# Reshaping an antibody's interface with Blr0366

The starting design is an antibody Fv, with a heavy chain (HC) and a light chain (LC), set against a largely helical surface of the Blr0366 protein from Bradyrhizobium. All structures and outcomes here are computed, and none is measured.

Target sequence: MRTGRHRCCASCIREDGPYLIGMMKLTLVQDQAIQALMAGIVGAETFDRVFAGIRFDNIEGTMLYAFAGNAEVASDIEDSYSPYIAAVASQVLDKQVDVVIVMPKVLQ

Starting design: VH: QVELVQSGAEVKKPGESLKISCKGSGYSFTSRTIGWVRQAPGKGLEWMGIIDPRYSSTRYSPSFQGQVTISADKSISTAYLQWSSLKASDTAMYYCATKEKKSVAFAYWGQGTLVTVSS VL: DIALTQPASVSGSPGQSITISCTGTSSDNVDLDYVSWYQQHPGKAPKLMIYDVNKRPSGVSNRFSGSKSGNTASLTISGLQAEDEADYYCSSLGLNGIGTVFGGGTKLTVL

Predicted structure:
């Protein structure tokens, strides 16, 4: 760990200091697996409506980052579904996921 | 300050329809899912299903799929549990409950609605 | 047809500690990392006592604590008091949906 983390792999962290160890970009296969398991949990129709445009992007320590179409959708997903995403992602990644952050794809 | 207030007790006969309500206040109604829980007299808690009121997206326990309808009217911050044809075995206490944001635990419960179905 | 098994009853004397177990019957059905515990007095709605295995909501006595080992979650009540006499339910999320699974409940009697 940079001061307690390891496997720092992307520059998604601010440039002004060492990146946190344990940062890892998800592969397309991992992203698609999390999406498929979530669709199984909530149902395909619900998934297409609620999780429209979702992408599971990276994990930093135990914190998973995802992107959704806009700020309202991102907030709704995080508030109502983040524990289920964490459980599913922990299975797919074979890693502990404690926190899920959902961001809009284009910050306004 | 989150509060769930349910409709009053009901006495019905088999074959009648019923729709009971759960009104939420003290939070943004669409920001949290609402679950329904049955408790038959002297029995344990049974999860019936859940609704995401923003999209009216529902998920039912297999035991209750096709037996009840869960719905919501977000314009009045109210969720509903509905039977098209009641049975005597539907006699139970029915609770609505909701969660804190980013939680799976039901932190807030309605007072319950007693439904009695008898001839 | 429930995936979480609890003893039907437990008893203890005032001042003692008691433990209520909650055992998953299949790892495919429940995730005990999200176990919660509810207290229900007769005629009242359930009250959340413990969530996420070992966390207490605001206003819940620290006499209530939770733990997990393997497929079994435990609720421990220390310094048992008469008002602790109630039914206790464990609950967790089911991996086949966003639904909730409840244990069958445990009646706690304070002697």
């Amino acid at each position: 760990m940079r001061t307690g983390r390891h496997r720092c792999c992307a520059s998604c962290i601010r440039e002004d200091g060492p990146y946190l160890i344990g940062m890892m970009k998800l592969t397309l296969v991992q992203d698609q697996a999390i999406q498929a398991l979530m669709a199984g949990i909530v149902g395909a129709e619900t998934f297409d409506r609620v999780f429209a445009g979702i992408r599971f992007d990276n994990i930093e320590g135990t914190m998973l980052y995802a992107f959704a179409g806009n700020a309202e959708v991102a907030s709704d997903i995080e508030d109502s579904y983040s524990p289920y995403i964490a459980a599913v992602a922990s299975q797919v990644l074979d890693k502990q996921v404690d926190v899920v952050i959902v961001m809009p794809k284009v910050l306004q | 300050q989150v509060e769930l207030v349910q409709s009053g007790a009901e006495v019905k006969k088999p074959g009648e329809s019923l729709k009971i309500s759960c009104k939420g206040s003290g939070y943004s109604f669409t920001s949290r899912t609402i679950g329904w829980v049955r408790q038959a007299p002297g029995k344990g808690l049974e999860w019936m299903g859940i609704i995401d009121p923003r999209y009216s997206s529902t998920r039912y326990s297999p035991s209750f799929q096709g037996q009840v309808t869960i719905s919501a009217d977000k314009s009045i911050s109210t969720a509903y549990l509905q039977w098209s044809s009641l049975k005597a075995s539907d006699t139970a206490m029915y609770y609505c409950a909701t969660k804190e944001k980013k939680s799976v635990a039901f932190a807030y419960w309605g007072q319950g609605t007693l439904v009695t179905v008898s001839s | 047809d429930i995936a979480l098994t609890q003893p039907a009853s437990v008893s203890g004397s005032p001042g003692q500690s008691i433990t209520i177990s909650c055992t998953g019957t299949s790892s495919d059905n429940v995730d005990l990392d999200y176990v919660s515990w509810y207290q229900q007095h007769p005629g009242k709605a359930p009250k959340l006592m413990i969530y996420d295995v070992n966390k207490r909501p605001s206003g819940v006595s620290n006499r209530f604590s939770g733990s997990k080992s393997g497929n079994t979650a435990s609720l421990t009540i220390s310094g048992l008091q008469a008002e602790d006499e109630a039914d206790y339910y464990c609950s967790s999320l089911g991996l086949n949906g966003i639904g909730t699974v409840f244990g069958g409940g445990t009646k706690l009697t304070v002697l």

Numbering runs sequentially along each chain. HC Arg54, Lys101 and Lys102 form salt bridges with the target's acidic Glu72, Asp76, Glu78 and Asp79. Nearby, HC Val104, LC Tyr34 and LC Leu93 cover target Pro83 and Tyr84, while CDR-H2 extends along target Ile41, Thr46, Arg49 and Val50. Each step is made on the running best and compared with it.

## Step 1: isoleucine in place of LC Val30

Predicted binding is about the same with isoleucine here, so valine stays. Neither side chain makes a lasting contact from this CDR-L1 position, which likely leaves the extra carbon with nothing to do.

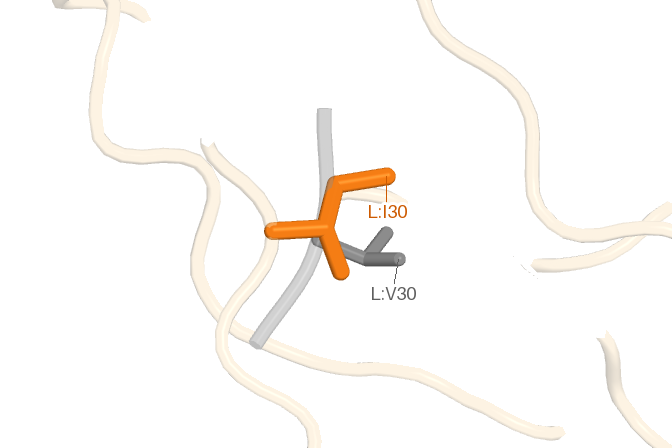
Isoleucine (new, orange) in place of LC Val30 (old, gray), with no target residue (blue in other close-ups) near enough to draw. Each close-up shows one of several predicted models, with close polar atoms joined by dashes; only those that persist from model to model count as bonds in the text.

## Step 2: threonine in place of HC Arg54

Threonine makes predicted affinity fall sharply and is dropped. The CDR-H2 arginine lies against target Glu72 and Asp76, forming salt bridges with both, whereas the variant cannot be placed reliably on the target. A short, neutral side chain probably cannot serve this acidic pair.

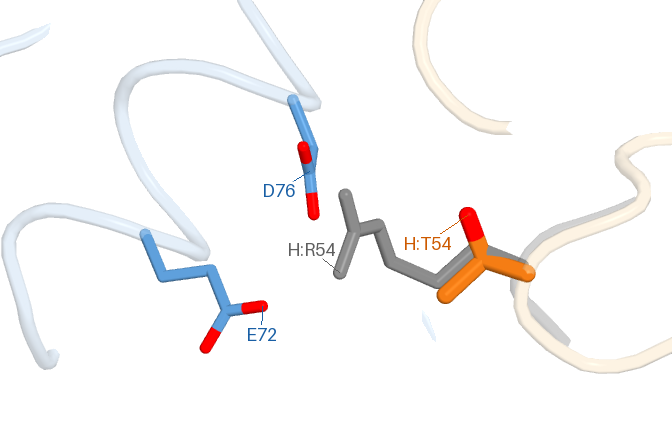
Threonine in place of HC Arg54, overlaid on the earlier pose beside target Glu72 and Asp76.

## Step 3: tyrosine in place of HC Lys101

With tyrosine, predicted binding is far weaker. Lysine pairs with target Asp79 from CDR-H3, something an uncharged ring cannot reproduce, and the antibody's position becomes uncertain. Lysine stays.

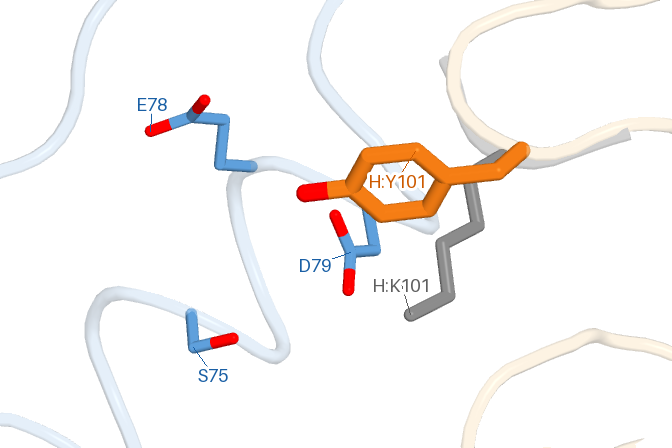
Tyrosine in place of HC Lys101, overlaid on the earlier pose near target Ser75, Glu78 and Asp79.

## Step 4: glutamate in place of HC Tyr55

Glutamate is expected to hurt badly and is not kept. The tyrosine rests on target Val50 and has a backbone hydrogen bond to target Arg49; the variant finds no convincing fit. Losing the ring and adding negative charge near the acidic patch may both contribute.

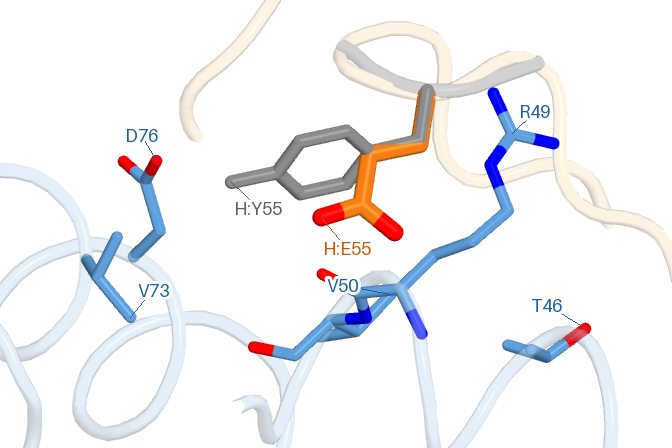
Glutamate in place of HC Tyr55, overlaid on the earlier pose near target Arg49, Val50 and Asp76.

## Step 5: serine in place of HC Arg32, threonine in place of HC Arg54

The modelled interface deteriorates severely with this pair, and both are discarded. HC Arg32, in CDR-H1, only grazes target Ser80, while HC Arg54 bridges target Glu72 and Asp76. No dependable arrangement emerges without them. Threonine alone is similarly damaging, so the serine's effect is unknown.

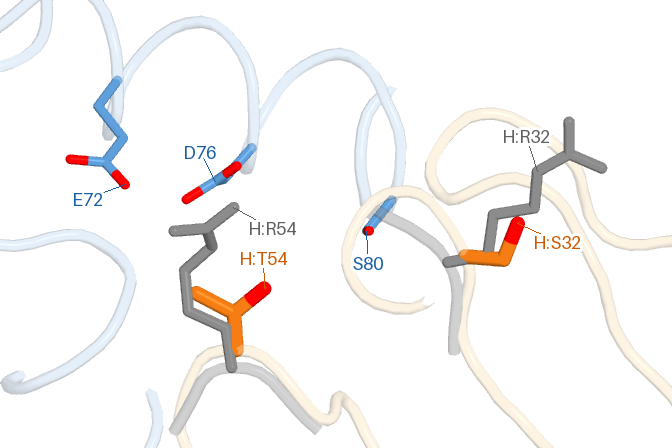
Serine and threonine in place of HC Arg32 and Arg54, overlaid on the earlier pose near target Glu72, Asp76 and Ser80.

## Step 6: histidine in place of HC Lys101

Predicted affinity falls steeply with histidine, so lysine remains. As with tyrosine, a salt bridge to target Asp79 gives way to an uncertain placement. Histidine is mostly uncharged at neutral pH, so both results suggest a need for positive charge.

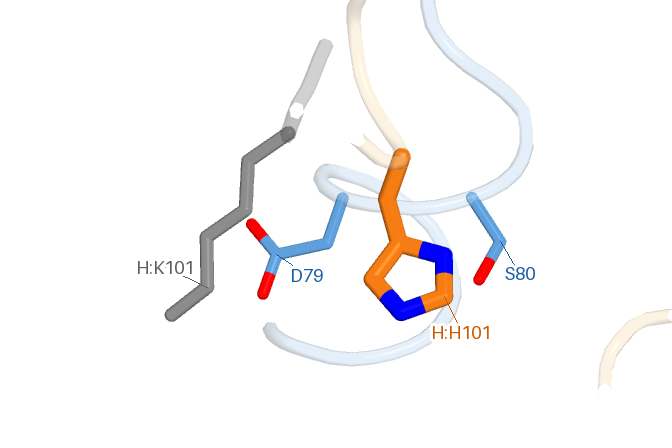
Histidine in place of HC Lys101, near target Asp79 and Ser80.

## Step 7: lysine in place of HC Arg54

Predicted binding is stronger with lysine, and this becomes the running best. Lysine preserves the packing and salt bridges with target Glu72 and Asp76, and neighbouring HC Tyr55 now also leans on that aspartate. The slimmer charged tip may let the loop settle more snugly.

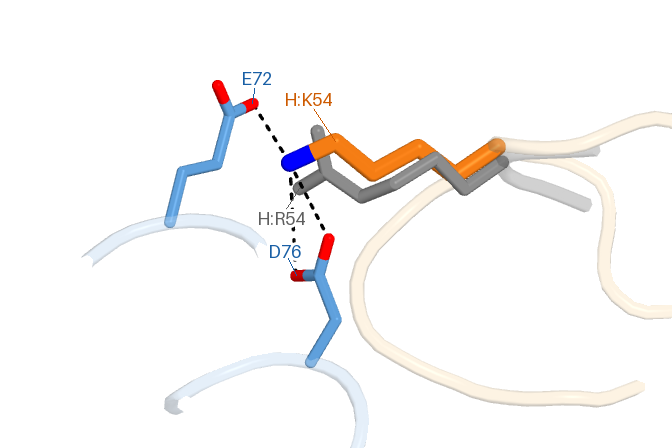
Lysine in place of HC Arg54, beside target Glu72 and Asp76.

## Step 8: methionine in place of LC Ile98

Methionine leaves predicted affinity about level and is not adopted at this step. Isoleucine has no regular partner from this CDR-L3 position, while methionine reaches target Ile41, Val42, Tyr81 and Tyr84, with a backbone hydrogen bond to the last. However, HC Ser56 loses a backbone hydrogen bond to target Arg49, possibly offsetting the gain.

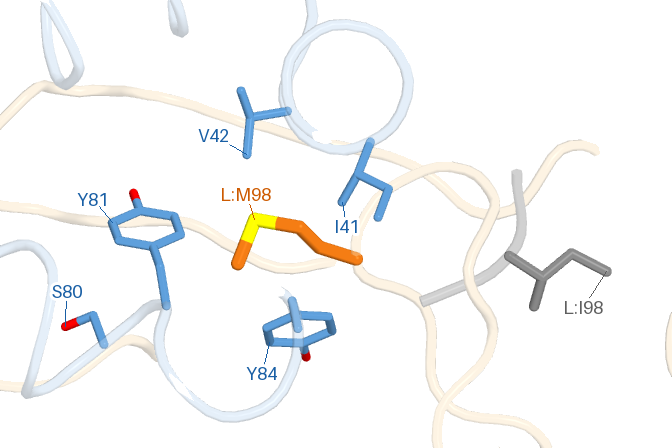
Methionine in place of LC Ile98 among target Ile41, Val42, Tyr81 and Tyr84, with the old binder overlaid on the new pose.

## Step 9: arginine in place of HC Ser103

Arginine makes predicted binding much weaker and is rejected. The CDR-H3 serine merely brushes target Pro83; arginine finds no stable partner, and the antibody shifts. HC Lys54 loses target Glu72, and HC Asp52 trades its hydrogen bond with target Tyr81 for a spot near the like-charged target Asp76. These changes seem to outweigh new contacts from HC Arg59 to target Tyr81 and LC Ile98 to target Val42.

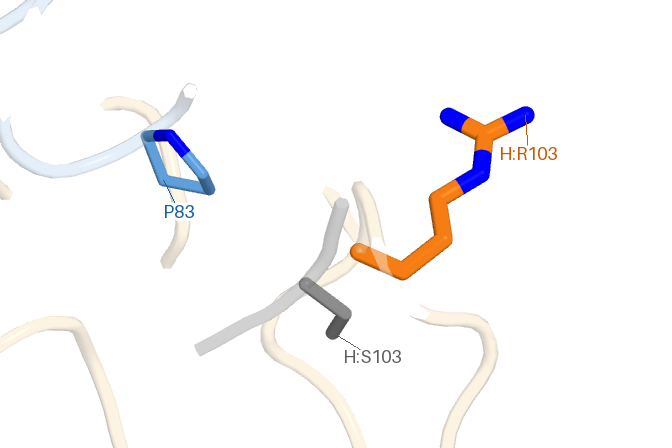
Arginine in place of HC Ser103, near target Pro83.

## Step 10: methionines in place of LC Leu93 and Ile98

The modelled interface improves with the two methionines, and both join the running best. LC Leu93 meets only target Tyr84, whereas methionine also covers target Pro83 and Ala87. LC Met98 again nestles among target Ile41, Val42, Tyr81 and Tyr84. Flexible, nonpolar chains plausibly suit this hydrophobic surface. Since LC Met98 alone changes little, the gain comes from LC Met93 or from the combination.

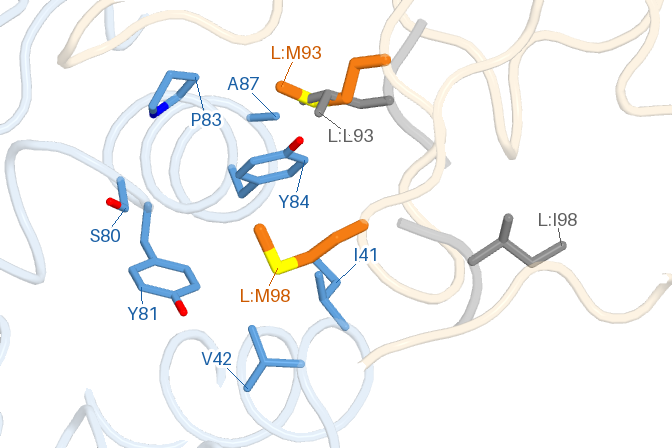
Methionines in place of LC Leu93 and Ile98, with target Ile41, Val42, Tyr81, Pro83, Tyr84 and Ala87.

## Step 11: valine in place of LC Asp31

Predicted affinity rises with valine, which is carried forward. The aspartate just skims target Ala87, and valine has no persistent contact itself, but adjacent LC Val30 now sits against target Ala87 and Gln91. The benefit looks indirect, perhaps because removing the charge lets CDR-L1 lie closer.

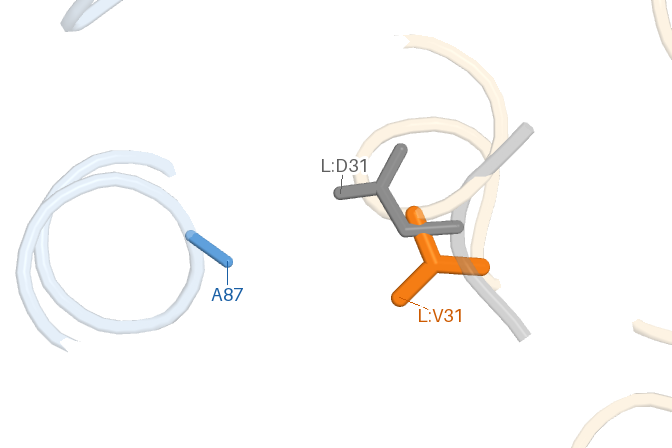
Valine in place of LC Asp31, near target Ala87.

## Step 12: leucine in place of LC Met98

Leucine is expected neither to help nor to hurt, so methionine stays. Both touch target Ile41, Val42, Tyr81 and Tyr84, suggesting that this patch accepts either nonpolar shape.

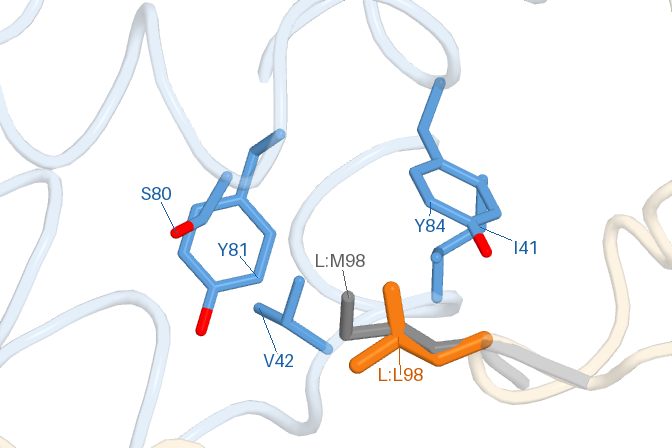
Leucine in place of LC Met98, among target Ile41, Val42, Tyr81 and Tyr84.

## Step 13: tyrosine in place of LC Leu95

Predicted binding is weaker with tyrosine, and leucine is retained. The replacement exchanges CDR-L3 packing against target Ile41 for a hydrogen bond to target Gln91. A polar bond that competes with water may not repay the lost hydrophobic contact.

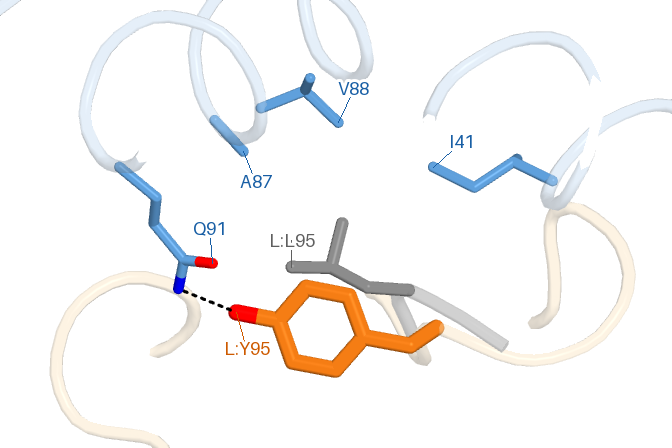
Tyrosine in place of LC Leu95, with target Ile41, Ala87, Val88 and Gln91.

## Step 14: arginine in place of LC Met98

The modelled interface deteriorates with arginine, so methionine remains. Side-chain contact with target Ile41, Val42, Tyr81 and Tyr84 disappears, although LC Gly99 gains a backbone hydrogen bond to target Tyr84. Burying a charge in this patch is probably too costly.

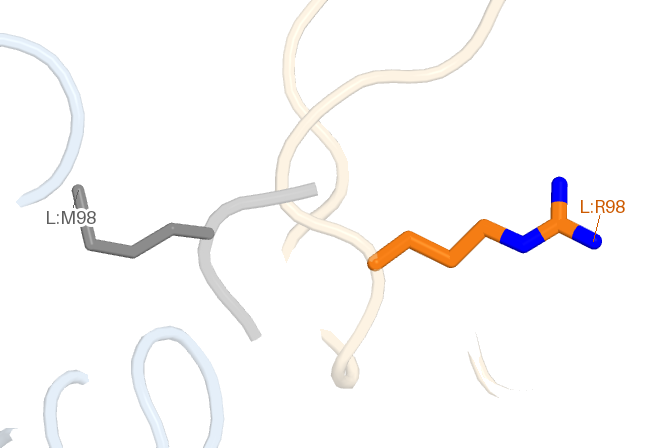
Arginine in place of LC Met98, with the old binder overlaid on the new pose and no target residue near enough to draw.

## Step 15: arginine in place of HC Ser103, isoleucine in place of LC Val30

Together these leave predicted affinity essentially unchanged, and neither is kept. Serine lightly touches target Asp79 and Pro83, and arginine only the proline. Isoleucine preserves valine's contacts with target Ala87 and Gln91 and adds Ser90. The contacts do not explain why arginine is tolerated here, unlike in step 9; the altered LC may steady the complex.

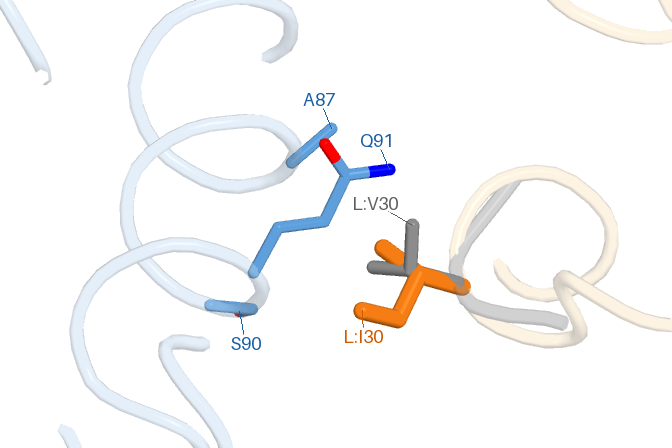
Isoleucine in place of LC Val30, beside target Ala87, Ser90 and Gln91.

## Step 16: aspartate in place of HC Arg32, leucine in place of LC Val30

This pair is expected to hurt greatly and is set aside. The arginine's faint contact with target Ser80 is lost, as is the valine's packing against target Ala87 and Gln91, and neither newcomer engages consistently. Charge reversal near an acidic surface, a poorly fitting leucine, or both could be responsible.

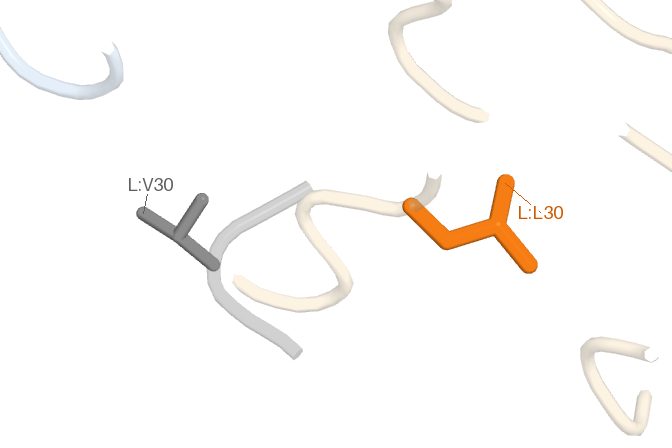
Leucine in place of LC Val30, with the old binder overlaid on the new pose and no target residue within drawing range.

## Step 17: tyrosine in place of HC Ser57

Predicted affinity falls with tyrosine, so serine stays. Serine hydrogen-bonds to target Thr46 and Arg49, whereas the ring only rests against target Val42 and Thr46. HC Arg59 also moves a hydrogen bond from the backbone of target Gly40 to that of Val42. A small polar group appears to fit better.

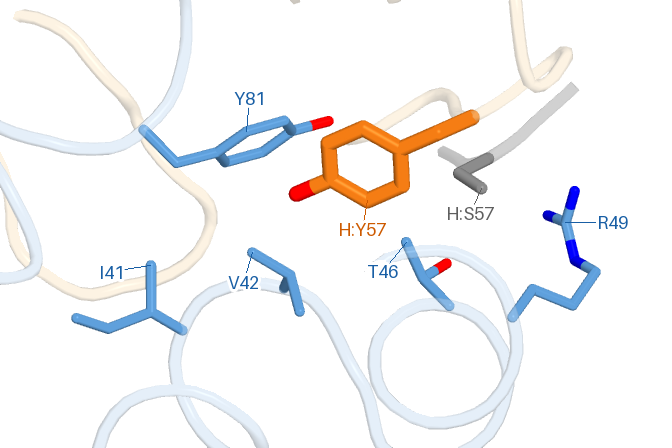
Tyrosine in place of HC Ser57, near target Val42, Thr46 and Arg49.

## The final design

The best design overall comes from step 11 and carries HC Lys54 with LC Val31, Met93 and Met98. Its predicted binding is far stronger than the starting design's, and its interface is modelled with confidence.

Final sequence: VH: QVELVQSGAEVKKPGESLKISCKGSGYSFTSRTIGWVRQAPGKGLEWMGIIDPKYSSTRYSPSFQGQVTISADKSISTAYLQWSSLKASDTAMYYCATKEKKSVAFAYWGQGTLVTVSS VL: DIALTQPASVSGSPGQSITISCTGTSSDNVVLDYVSWYQQHPGKAPKLMIYDVNKRPSGVSNRFSGSKSGNTASLTISGLQAEDEADYYCSSMGLNGMGTVFGGGTKLTVL

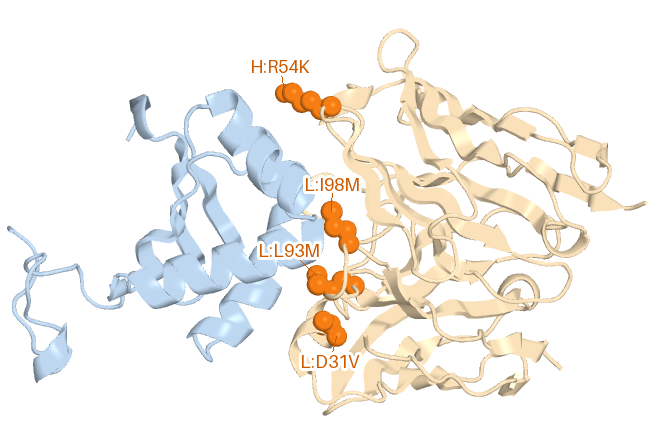
The final complex, with the target pale blue, the binder pale orange and the replaced side chains as orange spheres.

## What this target wants from a binder

The predictions favor positive charges facing the target's acidic patch: lysine at HC 54 for Glu72 and Asp76, and at HC 101 for Asp79. HC Lys102 pairs with target Glu78, though no step tests it. Alongside, they prefer aromatic HC Tyr55 and small, hydrogen-bonding HC Ser57.

Around target Ile41, Tyr84 and Ala87, they favor nonpolar LC side chains: methionine at 93, leucine at 95, methionine or leucine at 98, and valines at 30 and 31.

They argue against neutral residues at HC 54 or 101, an acid at HC 55, tyrosine at HC 57 or LC 95, and arginine at LC 98. Arginine at HC 103 is a risk that depends on context, and aspartate at HC 32 combined with leucine at LC 30 is best avoided.